# Mutating a helical minibinder against WRAP73

The starting design was a 90-residue helical minibinder that lay against strands and loops of the WD repeat-containing protein WRAP73 from Aculeata. All structures and effects on binding described here were computed, not measured.

Target sequence, possibly one domain of the protein: MSSEVENDLIRVNNQLCDFSRDGRFFATAYQTNLTIRDYKKFDTIHSFVFPDIIEYIEWSRNSEYILCANIKKAIVQVYSIRYPEWKYKLTEGSAGLESVTWSPDSKYFLTLSDFNIQICIWSLENQSVTHIQNVKSSFNKLYFTPDGNKLAVVVSIEGNDNIEIYKTDTWKLSKVSSLIQII

Starting binder sequence: MSYEEQLAEILERASAKLENLKRLMRENAGGGPEDIREVSSLIAEAEREFEEAVERAERAPKELKRKVKEAFSEKLGEIAEEWHAFKASQ

In silico complex, binder last:
Amino acid sequence: MSSEVENDLIRVNNQLCDFSRDGRFFATAYQTNLTIRDYKKFDTIHSFVFPDIIEYIEWSRNSEYILCANIKKAIVQVYSIRYPEWKYKLTEGSAGLESVTWSPDSKYFLTLSDFNIQICIWSLENQSVTHIQNVKSSFNKLYFTPDGNKLAVVVSIEGNDNIEIYKTDTWKLSKVSSLIQII
Amino acid sequence: MSYEEQLAEILERASAKLENLKRLMRENAGGGPEDIREVSSLIAEAEREFEEAVERAERAPKELKRKVKEAFSEKLGEIAEEWHAFKASQ
């Protein structure tokens, strides 16, 4: 059974441009600079300076915020298009991230730590953080339901895999289902 | 070569890159996260070429400058739709 597998590491979150969902904005990153353009007029409307090399950018689904990150150094900042003097900074942790993304409702962003041990959910509104522990390292993608109301996470506790279902408005655990192991 | 001809060549080159990017995204649907990085970098390169064209049009009449911006804006709108579909396919 050694005929498989490439030893390639998957870097799921390296992204240097993004288009807002509302069709108004195009964002690009170059070194430490983030440029926001109104691409219908091709005019620059904002420029932001990030504290390190930009590796990832992502618009929130409501097109009001742009997330900017250095994944290796776990630096995340969120900028507002409406209030360009405003920013949200994540500076905790010396360990890198594996990934970062928005919640579907644009109220939170989620970070997945190196080694896929935990997911942190960061609230823009009240600046709180919620943790999901024991995330199975073989799953590095977040599984939102199509309506965006629930997040499914595979966790491993004492060698047993379970699916935990979280509500995305409260981030409270709503359901646990065992994965059946086949021998 | 005239100023307007140089600008037209830059615009045509950047537009061709953007058309090729649309094809690349369609052909590589489901290709994986490395394709996202590569495609995003190529889009950023094409945008910088359009920005260079806009800068060279700085001395041009306002009508020519506006036409350059409109051409790029139309191409970006097409790319935006393909970009969202491409990301969803990864």
């Amino acid at each position: 059974m050694s005929s498989e597998v490439e030893n390639d590491l998957i870097r799921v979150n390296n992204q240097l441009c993004d288009f807002s969902r509302d069709g108004r904005f195009f964002a690009t990153a170059y070194q430490t600079n983030l440029t926001i353009r109104d691409y219908k007029k091709f005019d620059t409307i904002h420029s932001f300076v990030f504290p390190d090399i930009i590796e990832y950018i992502e618009w929130s689904r409501n097109s009001e915020y742009i997330l900017c990150a250095n994944i290796k150094k776990a630096i995340v900042q969120v900028y507002s298009i409406r209030y360009p003097e405003w920013k949200y900074k994540l500076t905790e942790g010396s360990a890198g991230l594996e990934s970062v993304t928005w919640s579907p409702d644009s109220k939170y962003f989620l970070t997945l730590s190196d080694f896929n041990i935990q997911i942190c959910i960061w609230s823009l509104e009240n600046q709180s953080v919620t943790h999901i522990q024991n995330v199975k390292s073989s799953f590095n993608k977040l599984y939102f339901t199509p309506d965006g109301n629930k997040l499914a996470v595979v966790v491993s506790i004492e060698g047993n895999d379970n699916i935990e279902i979280y509500k995305t408005d409260t981030w409270k655990l709503s359901k646990v289902s065992s994965l059946i192991q086949i021998i | 070569m005239s100023y307007e001809e140089q600008l037209a060549e830059i615009l045509e080159r950047a537009s061709a890159k953007l058309e090729n990017l649309k094809r690349l995204m369609r052909e590589n649907a489901g290709g994986g996260p490395e394709d996202i990085r590569e495609v995003s970098s190529l889009i950023a390169e094409a945008e910088r070429e359009f920005e260079e064209a806009v800068e060279r049009a700085e001395r041009a009449p306002k009508e020519l400058k506006r036409k350059v911006k409109e051409a790029f804006s139309e191409k970006l709108g097409e790319i935006a739709e393909e970009w969202h579909a491409f990301k969803a396919s990864q």

Helices 2 and 3 formed the binding face. Binder residues I43, L76, I79, A80 and W83 gathered around target F19, while binder V54, K69 and F72 rested against target F42. Salt bridges joined binder E47 and E51 to target R37, binder K69 to target D43, and binder K87 to target D18. Each mutant was made from, and compared with, the best design at that point, called the current lead.

## 1. K69L

The binder with K69L was predicted to be a far weaker hit than the starting design. The lysine on helix 3 had lain against target F42 and paired with target D43, whereas the mutant could not be placed reliably. The starting interface may have depended on that charge pair, which leucine cannot form.

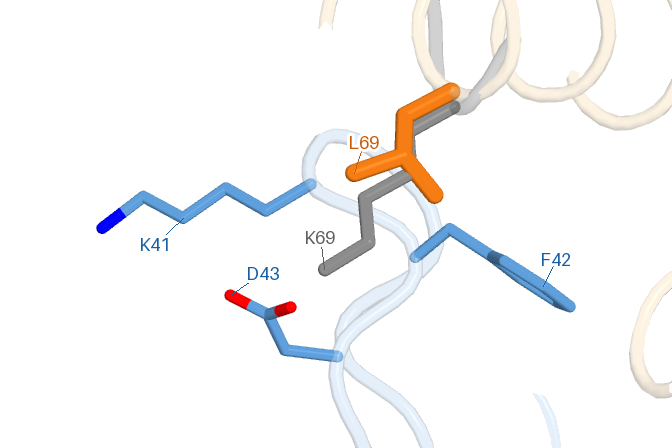
K69L overlaid on the earlier design's pose near target K41, F42 and D43, with the old side chain gray, the new one orange and target residues blue. Each close-up shows one of several predicted models, with close polar atoms joined by dashes; some don't hold up in repeat predictions, and the text doesn't count them.

## 2. K69Y+W83L

Judged against the current lead, K69Y+W83L conferred greatly diminished predicted binding. Besides the lysine, it removed a tryptophan that had touched target Q15, C17 and F19 and hydrogen-bonded to target D18. No dependable pose emerged, and either mutation could have been responsible.

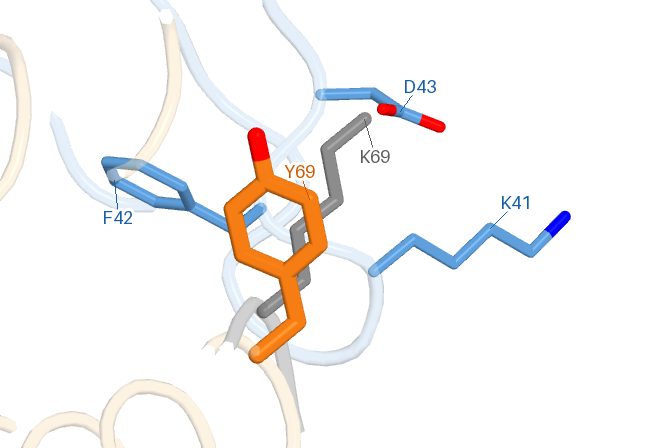
K69Y overlaid on the earlier pose, beside target K41, F42 and D43.

## 3. H84L

Here H84L sharply lowered predicted binding. The histidine on helix 3 had contacted target F19 and R21 and hydrogen-bonded to the F19 backbone. A leucine side chain cannot make that bond, which may explain why the mutant found no clear placement. The starting design remained the lead.

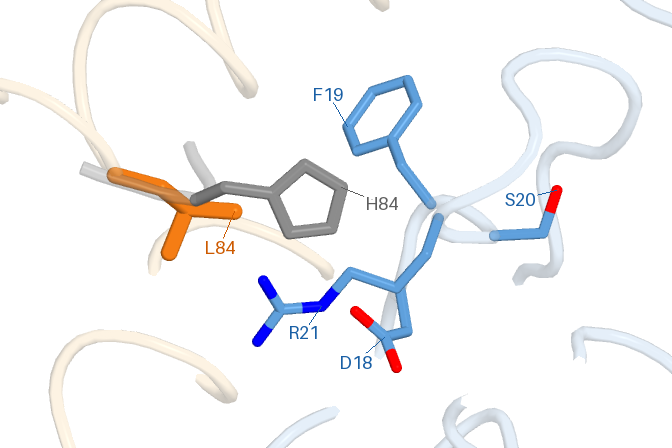
H84L overlaid on the earlier pose, beside target D18, F19, S20 and R21.

## 4. E47I

What E47I produced was far tighter predicted binding, and this mutant became the current lead. The glutamate on helix 2 had touched target F26 and formed a salt bridge with target R37. Isoleucine instead nestled against target F19 and F26, suggesting that a nonpolar partner for these rings was worth more than the charge pair.

Elsewhere, binder S40 gained a hydrogen bond to the target C17 backbone, and the backbone of binder Q90 gained one to target K141. Binder K69 lost its bridge to target D43, binder I43 its contact with target F26, and binder S73 its bond to target K40.

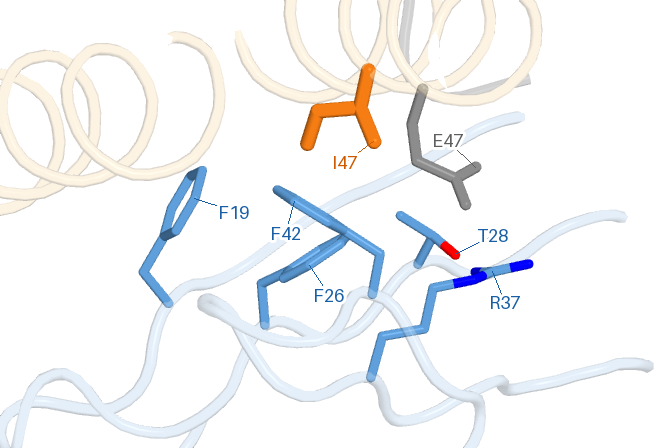
E47I among target F19, F26, T28, R37 and F42.

## 5. S40R

The binder with S40R was a far weaker predicted hit than the current lead. On helix 2, serine's hydrogen bond to the target C17 backbone gave way to one from arginine to the target I57 backbone. Binder A44 lost contact with target L16, although binder K69 regained its salt bridge. The long, charged side chain probably fitted poorly so close to the target strand.

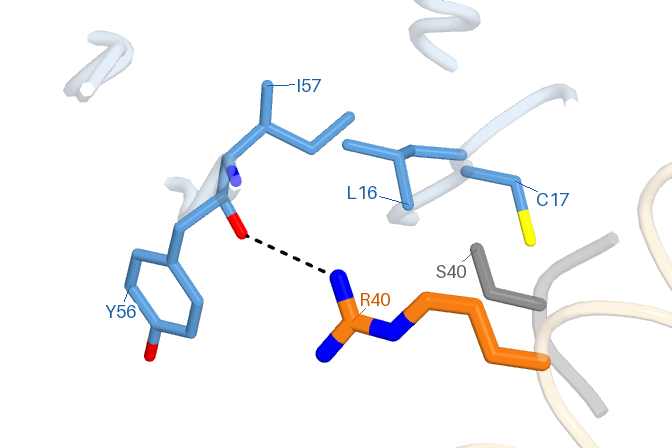
S40R with target L16, C17, Y56 and I57.

## 6. A71E

Judged against the current lead, A71E conferred no appreciable change in computed binding and was not kept. Neither residue at this helix 3 position made a lasting target contact, so the added charge presumably faced solvent.

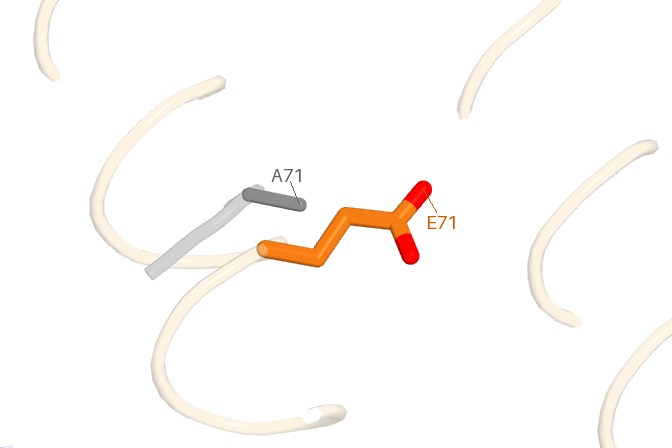
A71E, with no target residue near enough to draw.

## 7. A80L+K87F

Here A80L+K87F lowered predicted binding steeply. On helix 3, the alanine had sat against target F19 and Y39, and the lysine had paired with target D18. The mutant had no trustworthy pose. Crowding by leucine and loss of the salt bridge were both plausible causes, but they could not be separated.

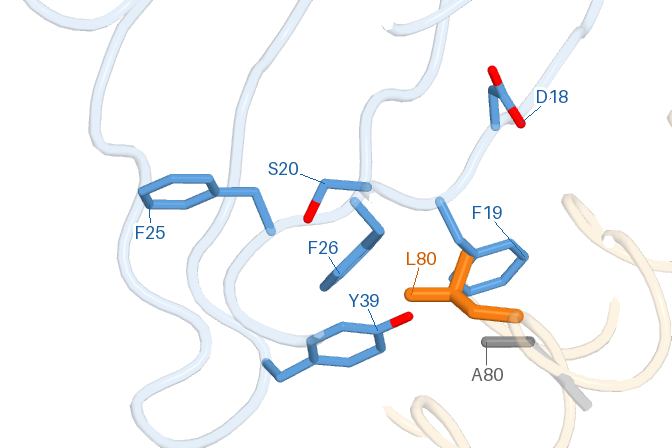
A80L overlaid on the earlier pose, among target residues including F19, F26 and Y39.

## 8. E9D+H84R

What E9D+H84R produced was weaker predicted binding. Binder position 9, on helix 1, had no persistent target contact in either form. Arginine at position 84 only grazed target F19 and S20, giving up histidine's packing and backbone hydrogen bond. That loss seemed the likelier cause, though neither mutation was tested alone.

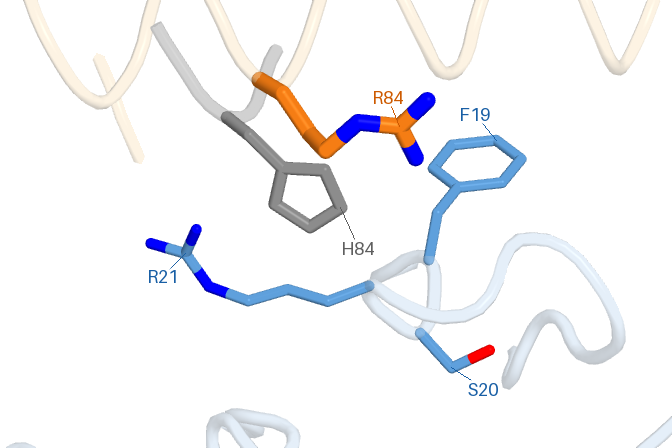
H84R beside target F19, S20 and R21.

## 9. K69L+H84Q

The binder with K69L+H84Q was predicted to be a comparable hit to the current lead, which stayed in place. Glutamine kept the hydrogen bond to the target F19 backbone without histidine's packing, hinting that this bond was what leucine and arginine had lacked. Binder K69 now only brushed target K41, and leucine skimmed target K40, K41 and F42. With the bridge to target D43 already gone, there was apparently little to lose.

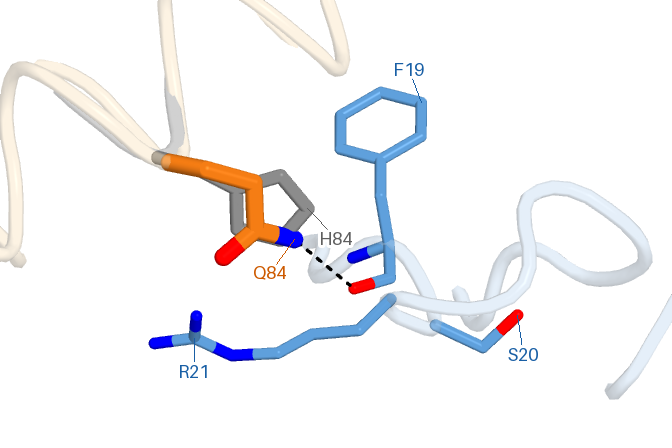
H84Q beside target F19, S20 and R21.

## 10. I43H

Judged against the current lead, I43H conferred much poorer modelled binding. Isoleucine on helix 2 had packed against target C17 and F19, but histidine reached only C17, which binder I47 now touched as well. A polar, flat ring was probably a poor substitute for a branched hydrocarbon beside the target's phenylalanine.

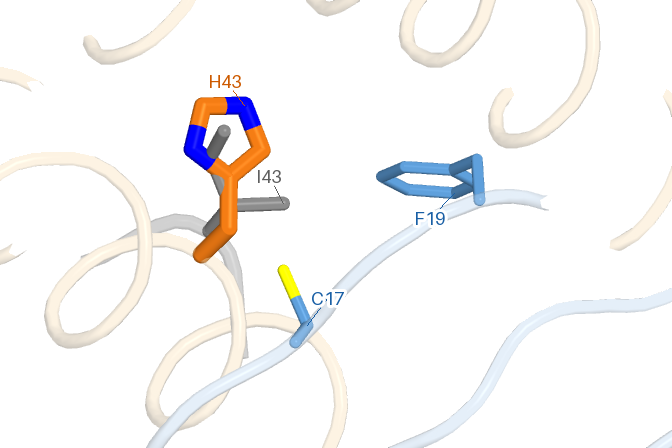
I43H with target C17 and F19.

## 11. R59E+I79L

Here R59E+I79L raised predicted binding, and both mutations were carried forward. Binder position 59, in a loop, made no regular target contact before or after. Leucine at position 79 on helix 3 met target F19 as isoleucine had, while binder F50 and L76 gained contacts with target F42. A small repacking of the nonpolar face could explain the gain, but neither mutation could be credited alone.

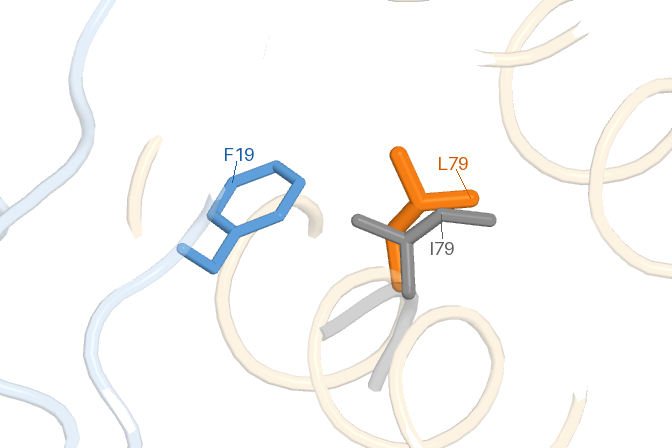
I79L next to target F19.

## 12. S40L

What S40L produced was essentially unaltered predicted binding, and it was set aside. Leucine replaced the hydrogen bond to the target C17 backbone with packing on that residue. Binder R37 gained contacts with target L16 and E55, and binder I47 with target T28. In exchange, binder I43, L76 and K87 lost their respective contacts with target F19, F42 and D18. The gains and losses seemingly cancelled.

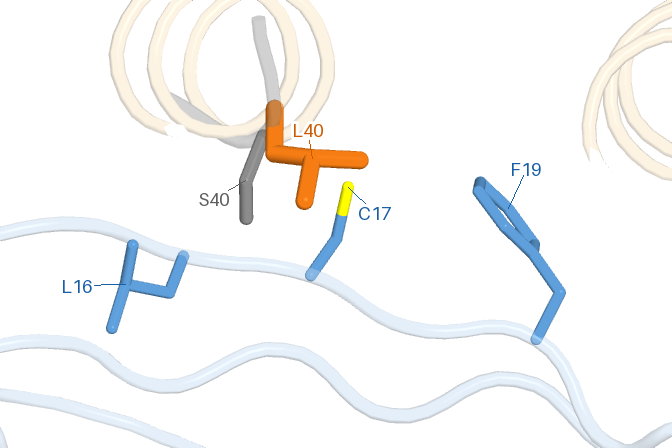
S40L with target L16, C17 and F19.

## 13. D35A

The binder with D35A was a stronger predicted hit and became the current lead. Neither residue at this helix 2 position engaged the target consistently. Binder S40 gained a backbone-to-backbone hydrogen bond with target C17, while binder L76 and L79 lost contact with target F42 and F19, respectively. Alanine favors helices more than aspartate does and may have altered how this segment sat, but no direct contact explained the gain.

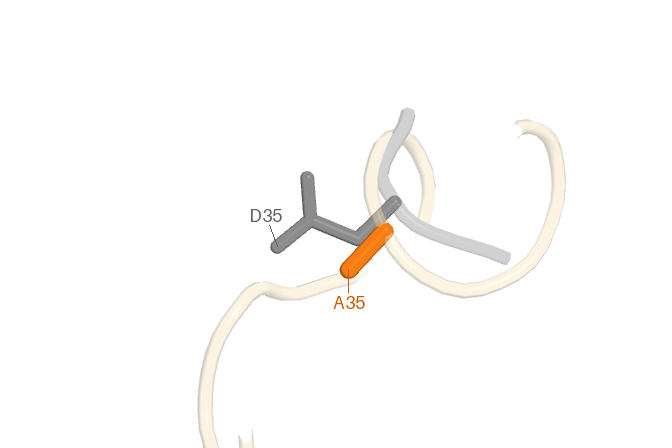
D35A, with no target residue near enough to draw.

## 14. E70A

Judged against the current lead, E70A conferred no real change in predicted binding and was not adopted. The glutamate on helix 3 had only brushed target K40, and alanine made no lasting contact. Opposite charges in such loose association probably contributed little.

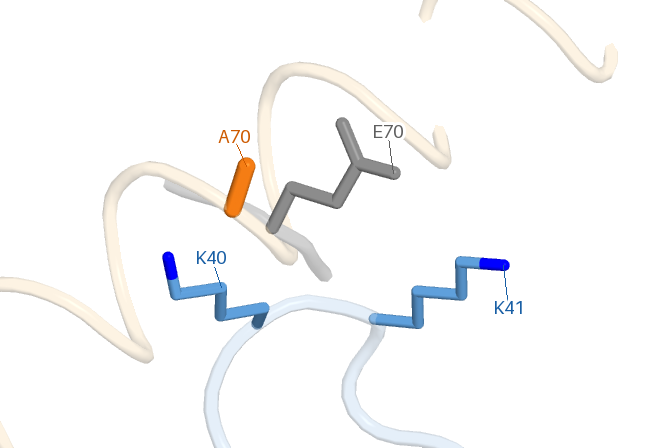
E70A near target K40 and K41.

## 15. S73G

Here S73G kept computed binding steady, leaving the lead unchanged. Serine on helix 3 had rested on target Y39 and hydrogen-bonded to its backbone, whereas glycine only skimmed target Y39 and F42. That hydrogen bond appeared dispensable, perhaps because water could take its place.

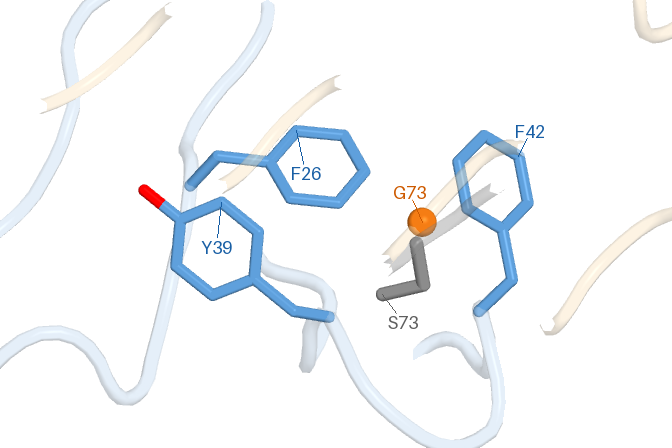
S73G with target F26, Y39 and F42.

## 16. K69L

What K69L produced in this lead was about the same predicted binding, and it was not retained. Lysine's packing against target F42 dwindled to a light touch from leucine, and binder F50 lost its contact with that ring. The same mutation had been very costly in the starting design, where the lysine also paired with target D43. Its effect thus seemed to depend on the surrounding interface.

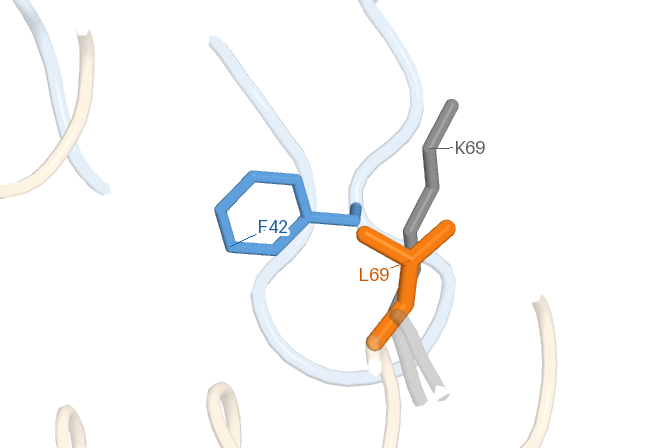
K69L next to target F42.

## 17. W83N

The binder with W83N was predicted to be a far weaker hit than the current lead. Asparagine still touched target F19 but lacked tryptophan's hydrogen bond to target D18. The backbone bond between binder S40 and target C17 also vanished, as did binder F50's contact with target F42. The large indole ring probably supplied reach and bulk that a short amide could not.

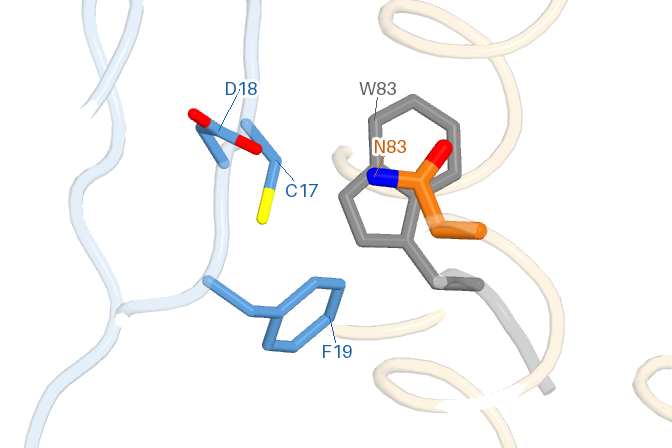
W83N with target C17, D18 and F19.

## 18. E70Q

Judged against the current lead, E70Q left predicted binding much the same and was not kept. Glutamine grazed target K40 just as glutamate had. Together with E70A, this suggested that the charge at binder position 70 mattered little.

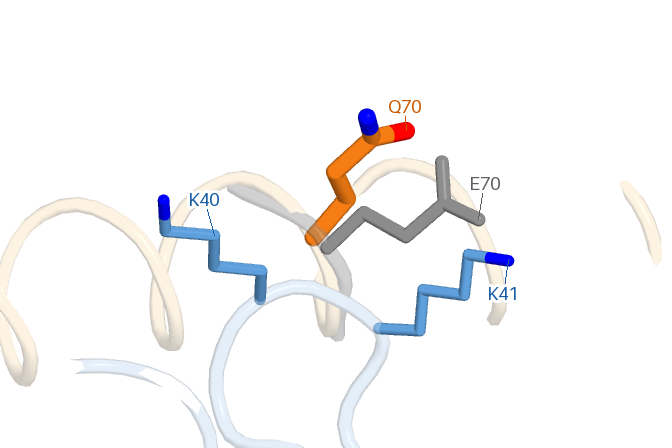
E70Q near target K40 and K41.

## The final design and what the target favors

The best design overall was mutant 13, which carried D35A+E47I+R59E+I79L and was predicted to bind far better than the start.

Final binder sequence: MSYEEQLAEILERASAKLENLKRLMRENAGGGPEAIREVSSLIAEAIREFEEAVERAEEAPKELKRKVKEAFSEKLGELAEEWHAFKASQ

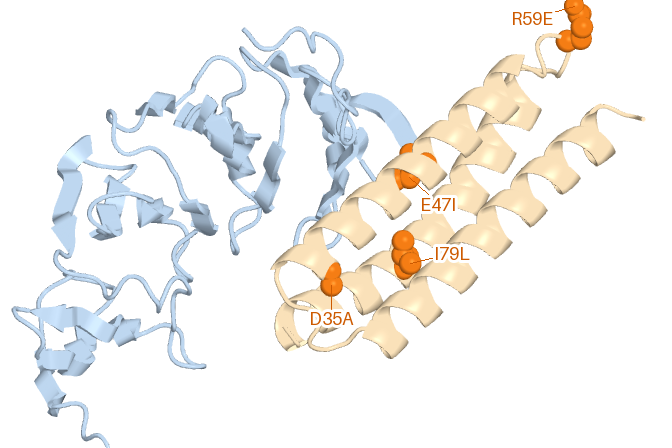
The whole final complex, with the target pale blue, the binder pale orange and side chains that differ from the start as orange spheres.

The predictions favored a nonpolar face over the target's aromatic residues. Binder I43, L76, A80 and W83 covered target F19, binder I47 and L76 met target F26, and binder I47, F50 and F72 lay against target F42. Isoleucine was much preferred to glutamate at position 47 and to histidine at position 43.

Polar contacts surrounded this patch. Binder W83 and K87 engaged target D18, binder E51 paired with target R37, and binder R48 bonded to target Q15 and Y30. Binder S40 and H84 bonded to the target backbone at C17 and S20, respectively. The predictions favored tryptophan at binder position 83 and a hydrogen-bonding histidine or glutamine at 84, while position 40 accepted serine or leucine.

The binder changes to avoid, by these predictions, were polar residues at positions 43 and 47, arginine at 40, a smaller side chain at 83, leucine and probably arginine at 84, and the combination A80L+K87F. Positions 70, 71 and 73 tolerated the mutations tried, whereas K69 proved replaceable only in leads that did not pair it with target D43.